The target is the addiction module toxin RelE from Bacteroidales.

Target sequence: MSKKVKIEPVRSSESASLYTIIFEDGDMSEFAKFLNRFKDNGKLQRDYQLILYALQKILENGVQERYFRPEGKYADRVCALPIDSGKLRLYCLRISDKILILGNGGIKQTKTYNENQELNGYVMDLQKFDALLKAAEKEGSIIVEETVLNGITDKTFEL

Starting nanobody, numbered sequentially like the target: EVQLVESGGGVVQPGGSLRLSCAASGSIFSNSIMAWYRQAPGKQRELVALILFLGLSDSADSVKGRFTISRVNAKDTVYLQMNSLRPEDTALYYCYMFDFSNSYYGDYWGQGTLVTVSS

The two are predicted to dock like this:
Amino acid sequence: MSKKVKIEPVRSSESASLYTIIFEDGDMSEFAKFLNRFKDNGKLQRDYQLILYALQKILENGVQERYFRPEGKYADRVCALPIDSGKLRLYCLRISDKILILGNGGIKQTKTYNENQELNGYVMDLQKFDALLKAAEKEGSIIVEETVLNGITDKTFEL
Amino acid sequence: EVQLVESGGGVVQPGGSLRLSCAASGSIFSNSIMAWYRQAPGKQRELVALILFLGLSDSADSVKGRFTISRVNAKDTVYLQMNSLRPEDTALYYCYMFDFSNSYYGDYWGQGTLVTVSS
Repeated sequence: MSKKVKIEPVRSSESASLYTIIFEDGDMSEFAKFLNRFKDNGKLQRDYQLILYALQKILENGVQERYFRPEGKYADRVCALPIDSGKLRLYCLRISDKILILGNGGIKQTKTYNENQELNGYVMDLQKFDALLKAAEKEGSIIVEETVLNGITDKTFEL
Repeated sequence: EVQLVESGGGVVQPGGSLRLSCAASGSIFSNSIMAWYRQAPGKQRELVALILFLGLSDSADSVKGRFTISRVNAKDTVYLQMNSLRPEDTALYYCYMFDFSNSYYGDYWGQGTLVTVSS
């Protein structure tokens, strides 16, 4: 069964724009879900703050490749914050040096199968979305222009 | 609803020191980033220093070793200690808060406090 998703703005600066995705019938974007899940977690507060710090650096300096961990086996645009060691991951699409699309994330643990499946799900959703986004860019219905994704208003993607 | 009020600006000789304060009306959210920016006439606003709730901080290369940001969460106050001031530090200094913690993403700016380093 297909899922519909839209792109939603989060925050822009002269150096970068942050976007996120929201699924149909969702009350919250994927990034907002991540924030709500972890903002009050005392055990992960420093890991959470490192992600917020990375996002601030991206807003100041642009979406530089050095801020991210690569994810997946293929040359796709999926990556993770933060590059620092820690337990928390936020998955993203690095569209350009000026545009980042934020997904969801969670606790990275080496031994918990269920948590690994959750994180794999977030990565797979971004991979599917990225394929559709690339097609939209090629056909001209989405245009990447400096810090702006043009064409996102009323645009829906079917995963 | 959040208001940021800066104080501590003034005129100082090169090599001197000033301490800027920024008080928030209401509570500083636990997930807020607090920062100082500055803007000299005819220049773009630039980040001076930032600090997270748990005290993780960073400063611009131009002020590293001279400026120190700190926060006292119980007082909802952020400070910028400015030492070894130079004429190029002359600017209007703004307190800034950004809050990722809610469904609404927002930033807040103070009105600024003027720092003049006489040359």

All structures and binding outcomes here are predictions, untested by experiment.

For Leu50Thr + Leu52Tyr + Phe100Gln, the model expects binding to fall, so the starting design remains the parent sequence. The two CDR2 leucines lie against target Tyr53, while Phe100 in CDR3 meets target Phe31, Leu35, Leu52 and Leu55. More polar replacements may suit these surfaces poorly, but the mutant has no reliable pose.

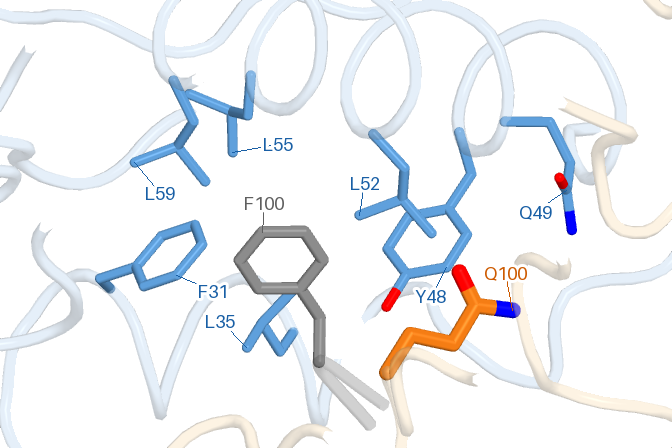
Phe100Gln laid onto the earlier pose near target Phe31, Leu35 and Leu52, with the old side chain gray, the new orange and target residues blue. Throughout, dashed lines are the polar contacts of just the one model drawn; the text goes by what most predictions agree on, which may be fewer bonds.

Leu50Lys + Asp58Gln + Asp107Val has diminished predicted affinity versus the parent sequence. Binder Asp58 and Asp107 form salt bridges with target Lys57 and Arg11, respectively. Neutralizing both while adding a lysine plausibly spoils this charge pairing, though the mutant cannot be placed confidently.

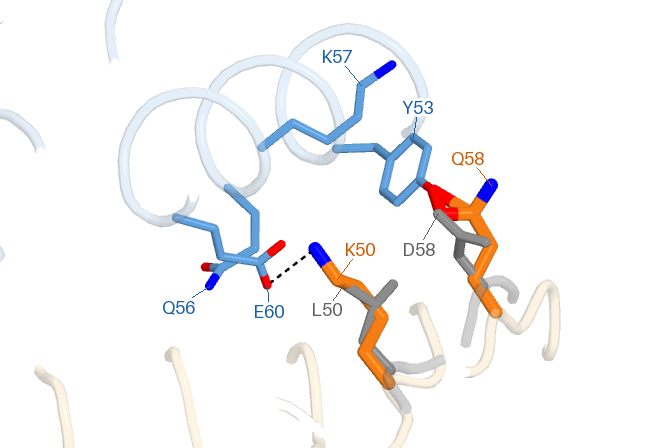
Leu50Lys + Asp58Gln near target Tyr53, Gln56 and Lys57.

Per the model, binding after Tyr105Leu moves upward, and this mutant becomes the parent sequence. The CDR3 tyrosine rests on target Val10 and Phe31, whereas the leucine makes no persistent contact. The contacts do not explain the gain; perhaps a smaller side chain lets the loop settle more easily.

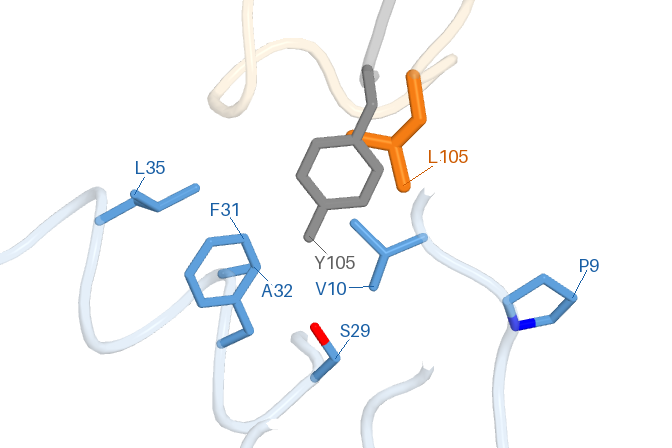
Tyr105Leu near target Val10 and Phe31.

Taken together, Leu56His + Phe100Met + Leu105Ile appears to disfavor predicted binding strongly. Of the original residues, only Phe100 is well engaged, in a hydrophobic patch that now includes target Leu18. Flexible methionine may fill it less well, but no dependable pose emerges and the three effects are inseparable.

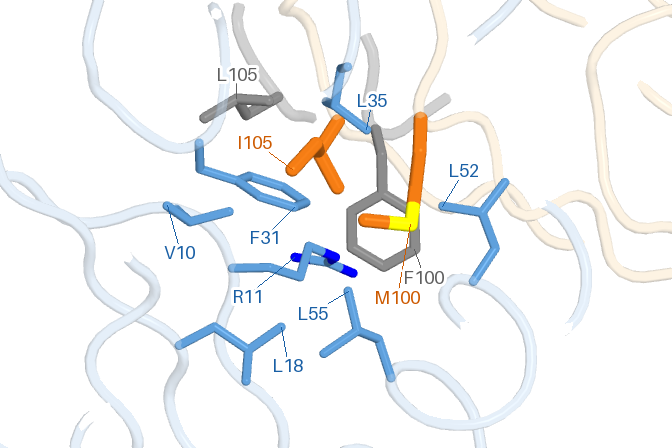
Phe100Met + Leu105Ile near target Val10, Phe31 and Leu35.

According to the structural model, Leu54Thr + Phe100Leu + Ser101Tyr greatly decreases binding. Binder Leu54 sits against target Gln45 and Gln49, and Ser101 grazes target Leu35 and Lys39. Shortening the first, enlarging the second and reshaping position 100 could each disturb the fit; the mutant's placement is uncertain.

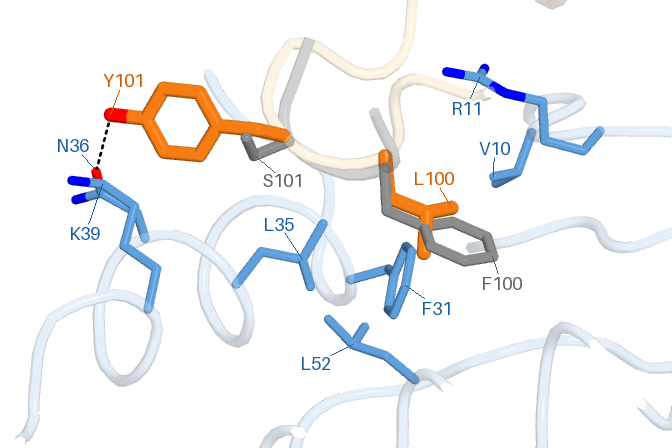
Phe100Leu + Ser101Tyr near target Phe31, Leu35 and Lys39.

For Asn31Ser, the model expects binding to fall. Neither side chain at this CDR1 position holds a contact, yet the pose shifts, and target Phe31 loses binder Phe100 while gaining Leu105. The effect therefore seems indirect.

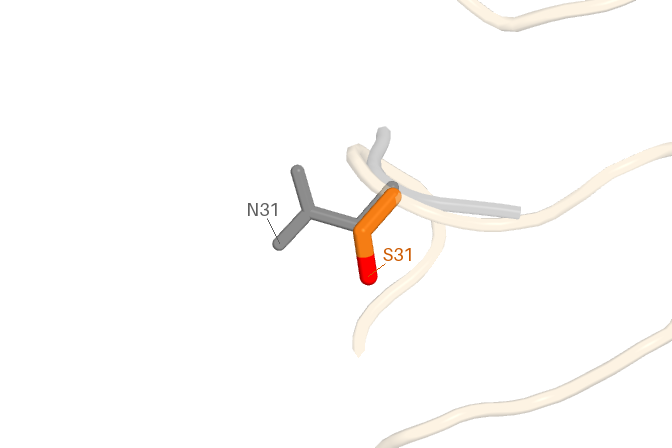
Asn31Ser, with the old binder laid onto the new pose and no target residue close enough to draw.

Gly55Ala likewise has lower predicted affinity than the parent sequence. The CDR2 glycine only brushes target Gln49, and alanine makes no lasting contact. So small a change in contact explains little, although the loop may need glycine's backbone freedom.

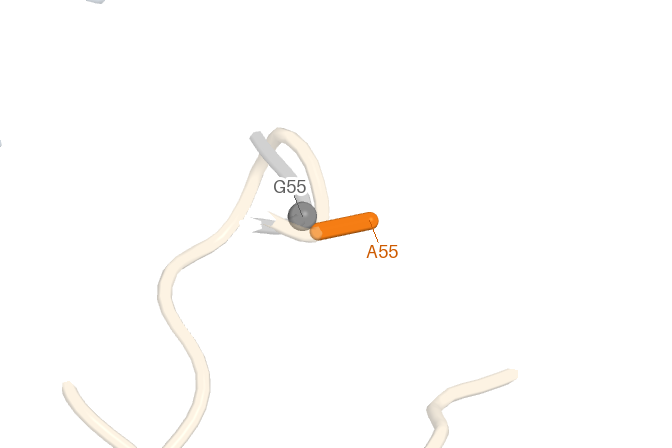
Gly55Ala, with the old binder laid onto the new pose and no target residue within drawing range.

Per the model, binding after Tyr96Gln moves downward. The tyrosine, at the base of CDR3, hydrogen-bonds to target Arg11, and the mutant lacks a trustworthy pose. Glutamine can also form hydrogen bonds, so the ring's reach or rigidity may be what matters.

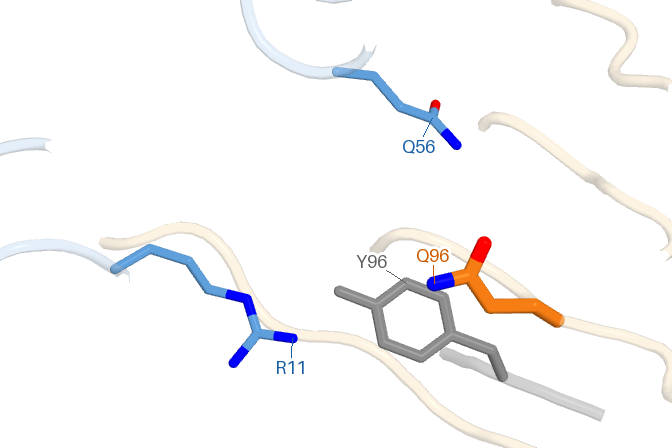
Tyr96Gln near target Arg11 and Gln56.

In combination, Gly55Pro + Tyr96His + Phe100Asn appears highly unfavorable to predicted binding. It constrains the CDR2 backbone, replaces the tyrosine bonded to target Arg11 and offers an amide to the hydrophobic patch. Any of these could contribute, and no convincing complex is found.

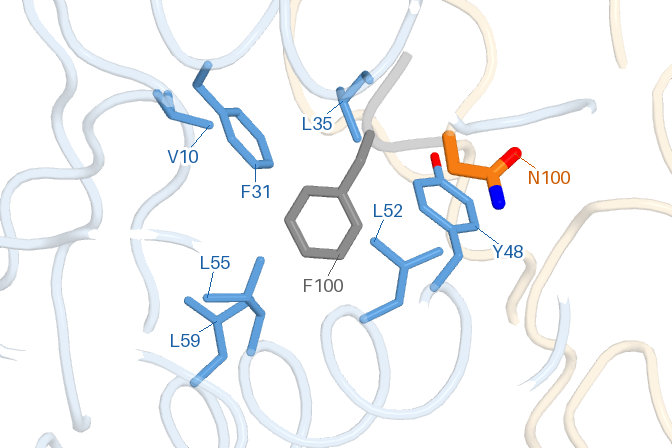
Phe100Asn near target Phe31, Leu35, Leu52 and Leu55.

According to the structural model, Leu52Pro + Phe53Ala + Phe100Gln sharply decreases binding. Binder Leu52 leans on target Gln49 and Tyr53, while Phe53 only skims target Tyr48 and Gln49. The mutant's pose is unresolved; distortion by proline and a polar residue at position 100 are both plausible causes.

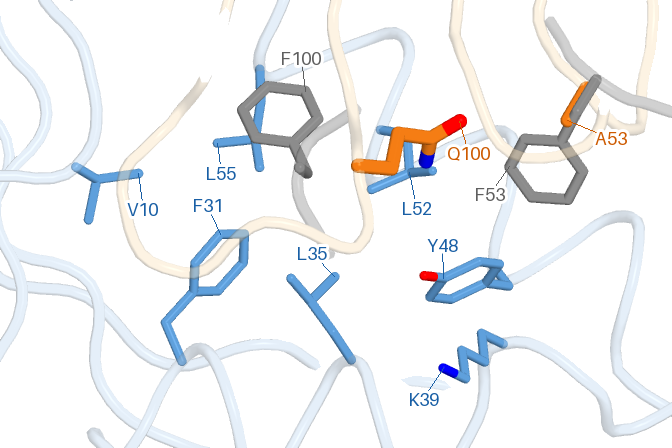
Phe100Gln + Phe53Ala laid onto the earlier pose near target Leu35, Tyr48 and Leu52.

For Ser57Thr, the model expects binding to fall steeply. This CDR2 serine has no stable contact, yet one added methyl group leaves the binder without a reliable pose. The contacts offer no explanation.

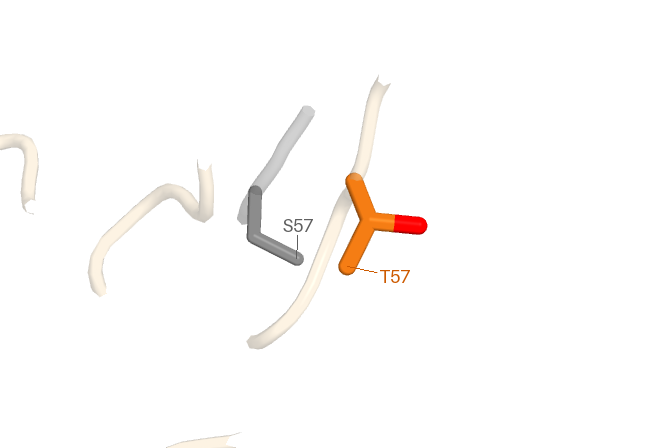
Ser57Thr, with no target residue near enough to draw.

Ile28Thr + Asn31Ser + Phe100Ala has improved predicted affinity and becomes the parent sequence. Position 28 stays out of contact, Ser31 grazes target Leu52, and Ala100 keeps only target Leu35 and Leu52 from the phenylalanine's patch. The pose shifts: binder Phe98 gains target Gln56 and Leu59, and Leu105 gains target Phe31, while Leu47 leaves target Glu60 and Asp58 leaves target Tyr53.

Removing the ring may let neighboring CDR3 residues approach, suggesting that the parent's phenylalanine is dispensable in this setting. No mutation can be credited individually, and Asn31Ser alone is unfavorable in the earlier background.

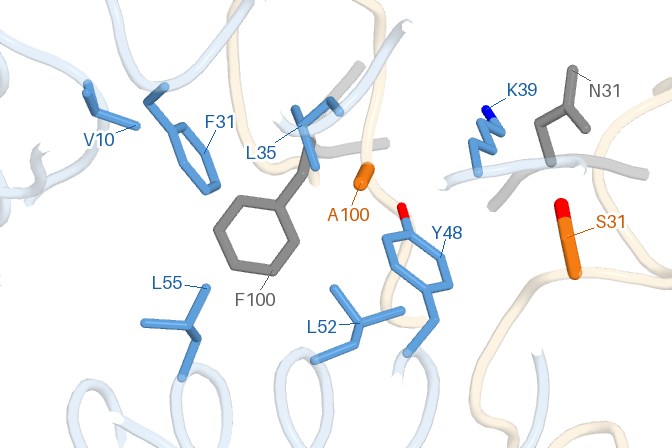
Phe100Ala + Asn31Ser near target Phe31, Leu35 and Leu52.

Per the model, binding after Phe53Trp + Tyr96His + Leu105Trp moves far downward. Binder Phe53 now lies against target Gln45, Tyr48 and Gln49, Leu105 against target Val10, Arg11 and Phe31, and Tyr96 merely brushes target Gln56. Two tryptophans may overfill these sites, though no secure pose confirms it.

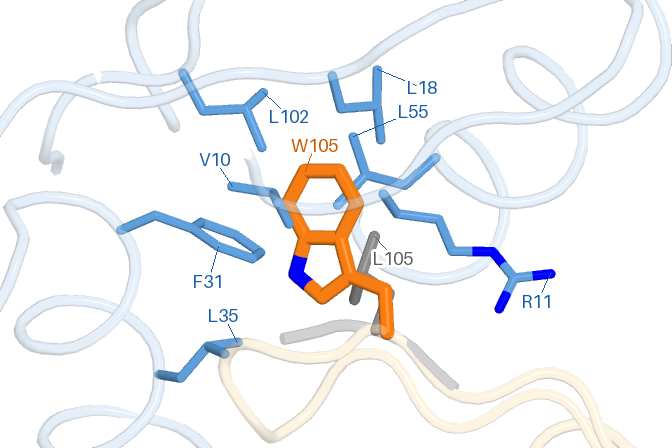
Leu105Trp laid onto the earlier pose near target Val10, Arg11 and Phe31.

Taken together, Phe53Ala + Ser57Thr + Gly106Pro appears to favor predicted binding strongly, and it becomes the parent sequence. Ala53 gives up the phenylalanine's packing and backbone hydrogen bond, just grazing target Gln49. Thr57 makes no steady contact, and Pro106, like the glycine, only skims target Arg11. Elsewhere, binder Asp58 regains its hydrogen bond to target Tyr53 and the Leu105 backbone bonds to target Arg11, while Ala100 loses target Leu35.

Proline may hold CDR3 in a shape suited to that backbone bond, but its effect is not isolated. Ser57Thr, very unfavorable alone in the earlier parent sequence, is evidently tolerated in this company.

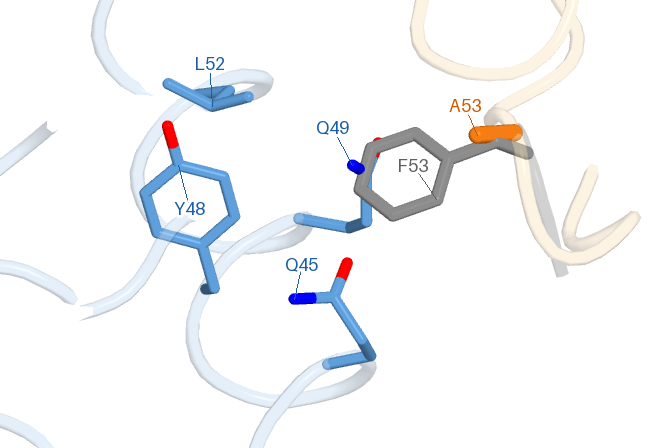
Phe53Ala near target Gln45, Tyr48 and Gln49.

According to the structural model, Phe98Gly + Leu105Ile + Asp107Asn greatly decreases binding. Binder Phe98 covers target Gln56 and Leu59, Leu105 meets target Val10, Phe31 and Leu55, and Asp107 pairs with target Arg11. Losing a ring and a charge while altering the leucine's branching probably undermines CDR3, although the new pose is uncertain.

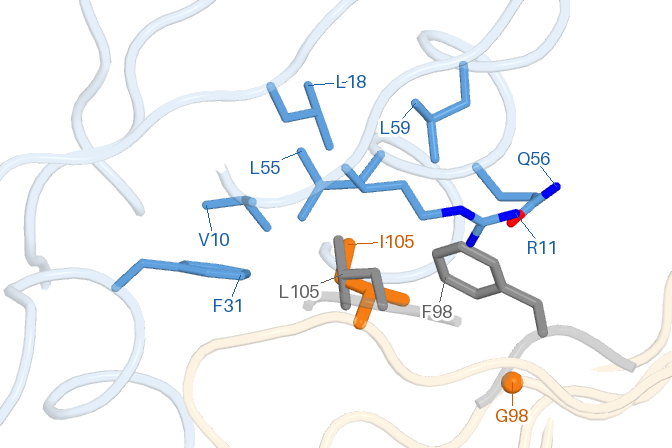
Leu105Ile + Phe98Gly near target Val10, Phe31, Gln56 and Leu59.

For Leu54Ser + Tyr96Leu + Ala100Tyr, the model expects binding to fall sharply. Serine gives up the leucine's packing against target Gln45 and Arg46, Leu96 loses a marginal touch on target Gln56, and Tyr100, despite its bulk, engages only target Leu52, as alanine does. Binder Ile33 also leaves target Tyr53, and Tyr104 leaves target Val10, suggesting a generally looser fit.

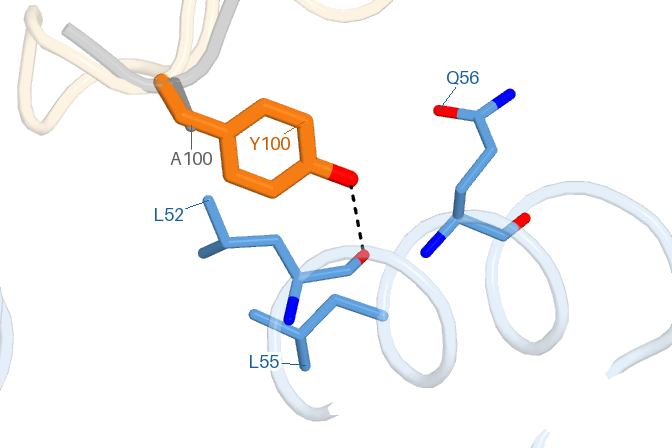
Ala100Tyr near target Leu52, Leu55 and Gln56.

Ile33Leu + Leu50Pro + Leu52Ser has much lower predicted affinity than the parent sequence. Binder Leu33 trades target Leu52 for Gln56, and both it and Pro50 still meet target Tyr53, but Ser52 only brushes target Gln49 and Tyr53. The Asp58 hydrogen bond and some packing by binder Tyr37 and Tyr104 disappear. New contacts from binder Leu47, Leu56 and Tyr96 apparently cannot offset the thinner cover around target Tyr53.

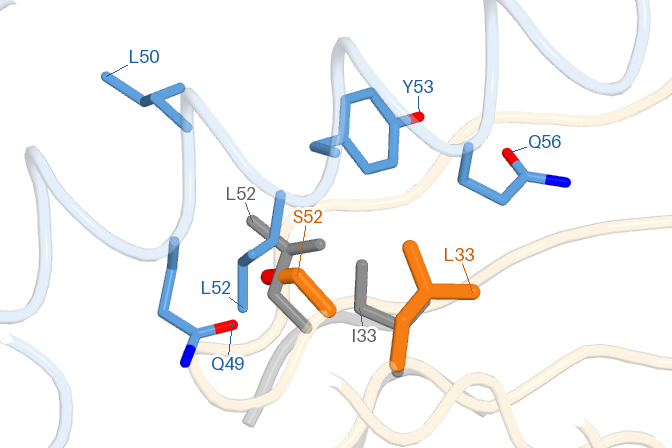
Ile33Leu + Leu52Ser near target Gln49, Leu52, Tyr53 and Gln56.

Per the model, binding after Ser31Asp + Asp58Gln + Tyr104Phe moves downward. Position 31 still grazes target Gln49, and position 104 still rests on target Val10. Binder Gln58 touches target Tyr53 without the aspartate's hydrogen bond, a plausible but unisolated cause of the decline.

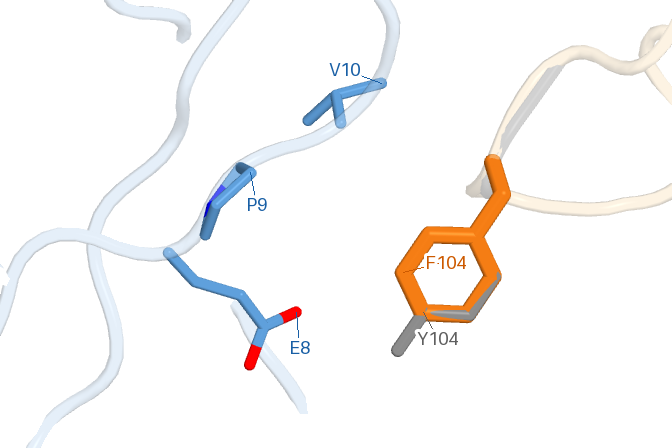
Tyr104Phe near target Glu8, Pro9 and Val10.

The best design carries Ile28Thr + Asn31Ser + Phe53Ala + Ser57Thr + Phe100Ala + Tyr105Leu + Gly106Pro. Its interface is modelled with confidence, and its predicted binding is far better than that of the starting nanobody.

Final sequence: EVQLVESGGGVVQPGGSLRLSCAASGSTFSSSIMAWYRQAPGKQRELVALILALGLTDSADSVKGRFTISRVNAKDTVYLQMNSLRPEDTALYYCYMFDASNSYLPDYWGQGTLVTVSS

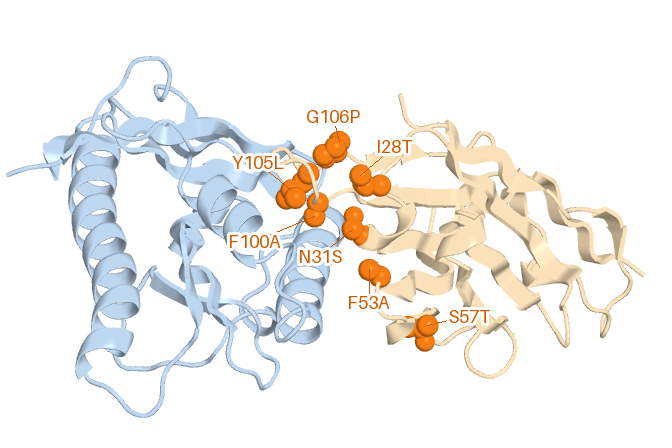
The final complex, with the target pale blue, the binder pale orange and side chains differing from the start as orange spheres.

The predictions favor a binder that covers the target helix from Gln45 to Glu60 with hydrophobic side chains and a few well-placed polar groups. Binder Ile33, Leu50 and Leu52 surround target Tyr53, to which Asp58 hydrogen-bonds. Binder Leu54 meets target Gln45 and Arg46, aromatic Phe98 covers target Gln56 and Leu59, and framework Tyr37, never varied, hydrogen-bonds to target Gln56 and Glu60.

At the strand bearing target Val10 and Arg11, they favor an aromatic residue at binder position 104, leucine at 105 and an acidic residue at 107, with proline at 106 accompanying the backbone bond to the arginine. Binder Ser103 adds a contact with target Ala32, and alanine suffices at binder positions 53 and 100.

The predictions disfavor combinations that neutralize the two aspartates, put polar residues or proline in place of the contacting CDR2 leucines, or add large rings at positions 53, 100 and 105, as well as replacement of Gly55 or Tyr96. Most of these preferences rest on grouped mutations, and positions 31 and 57 show that a mutation's predicted value can depend on the sequence around it.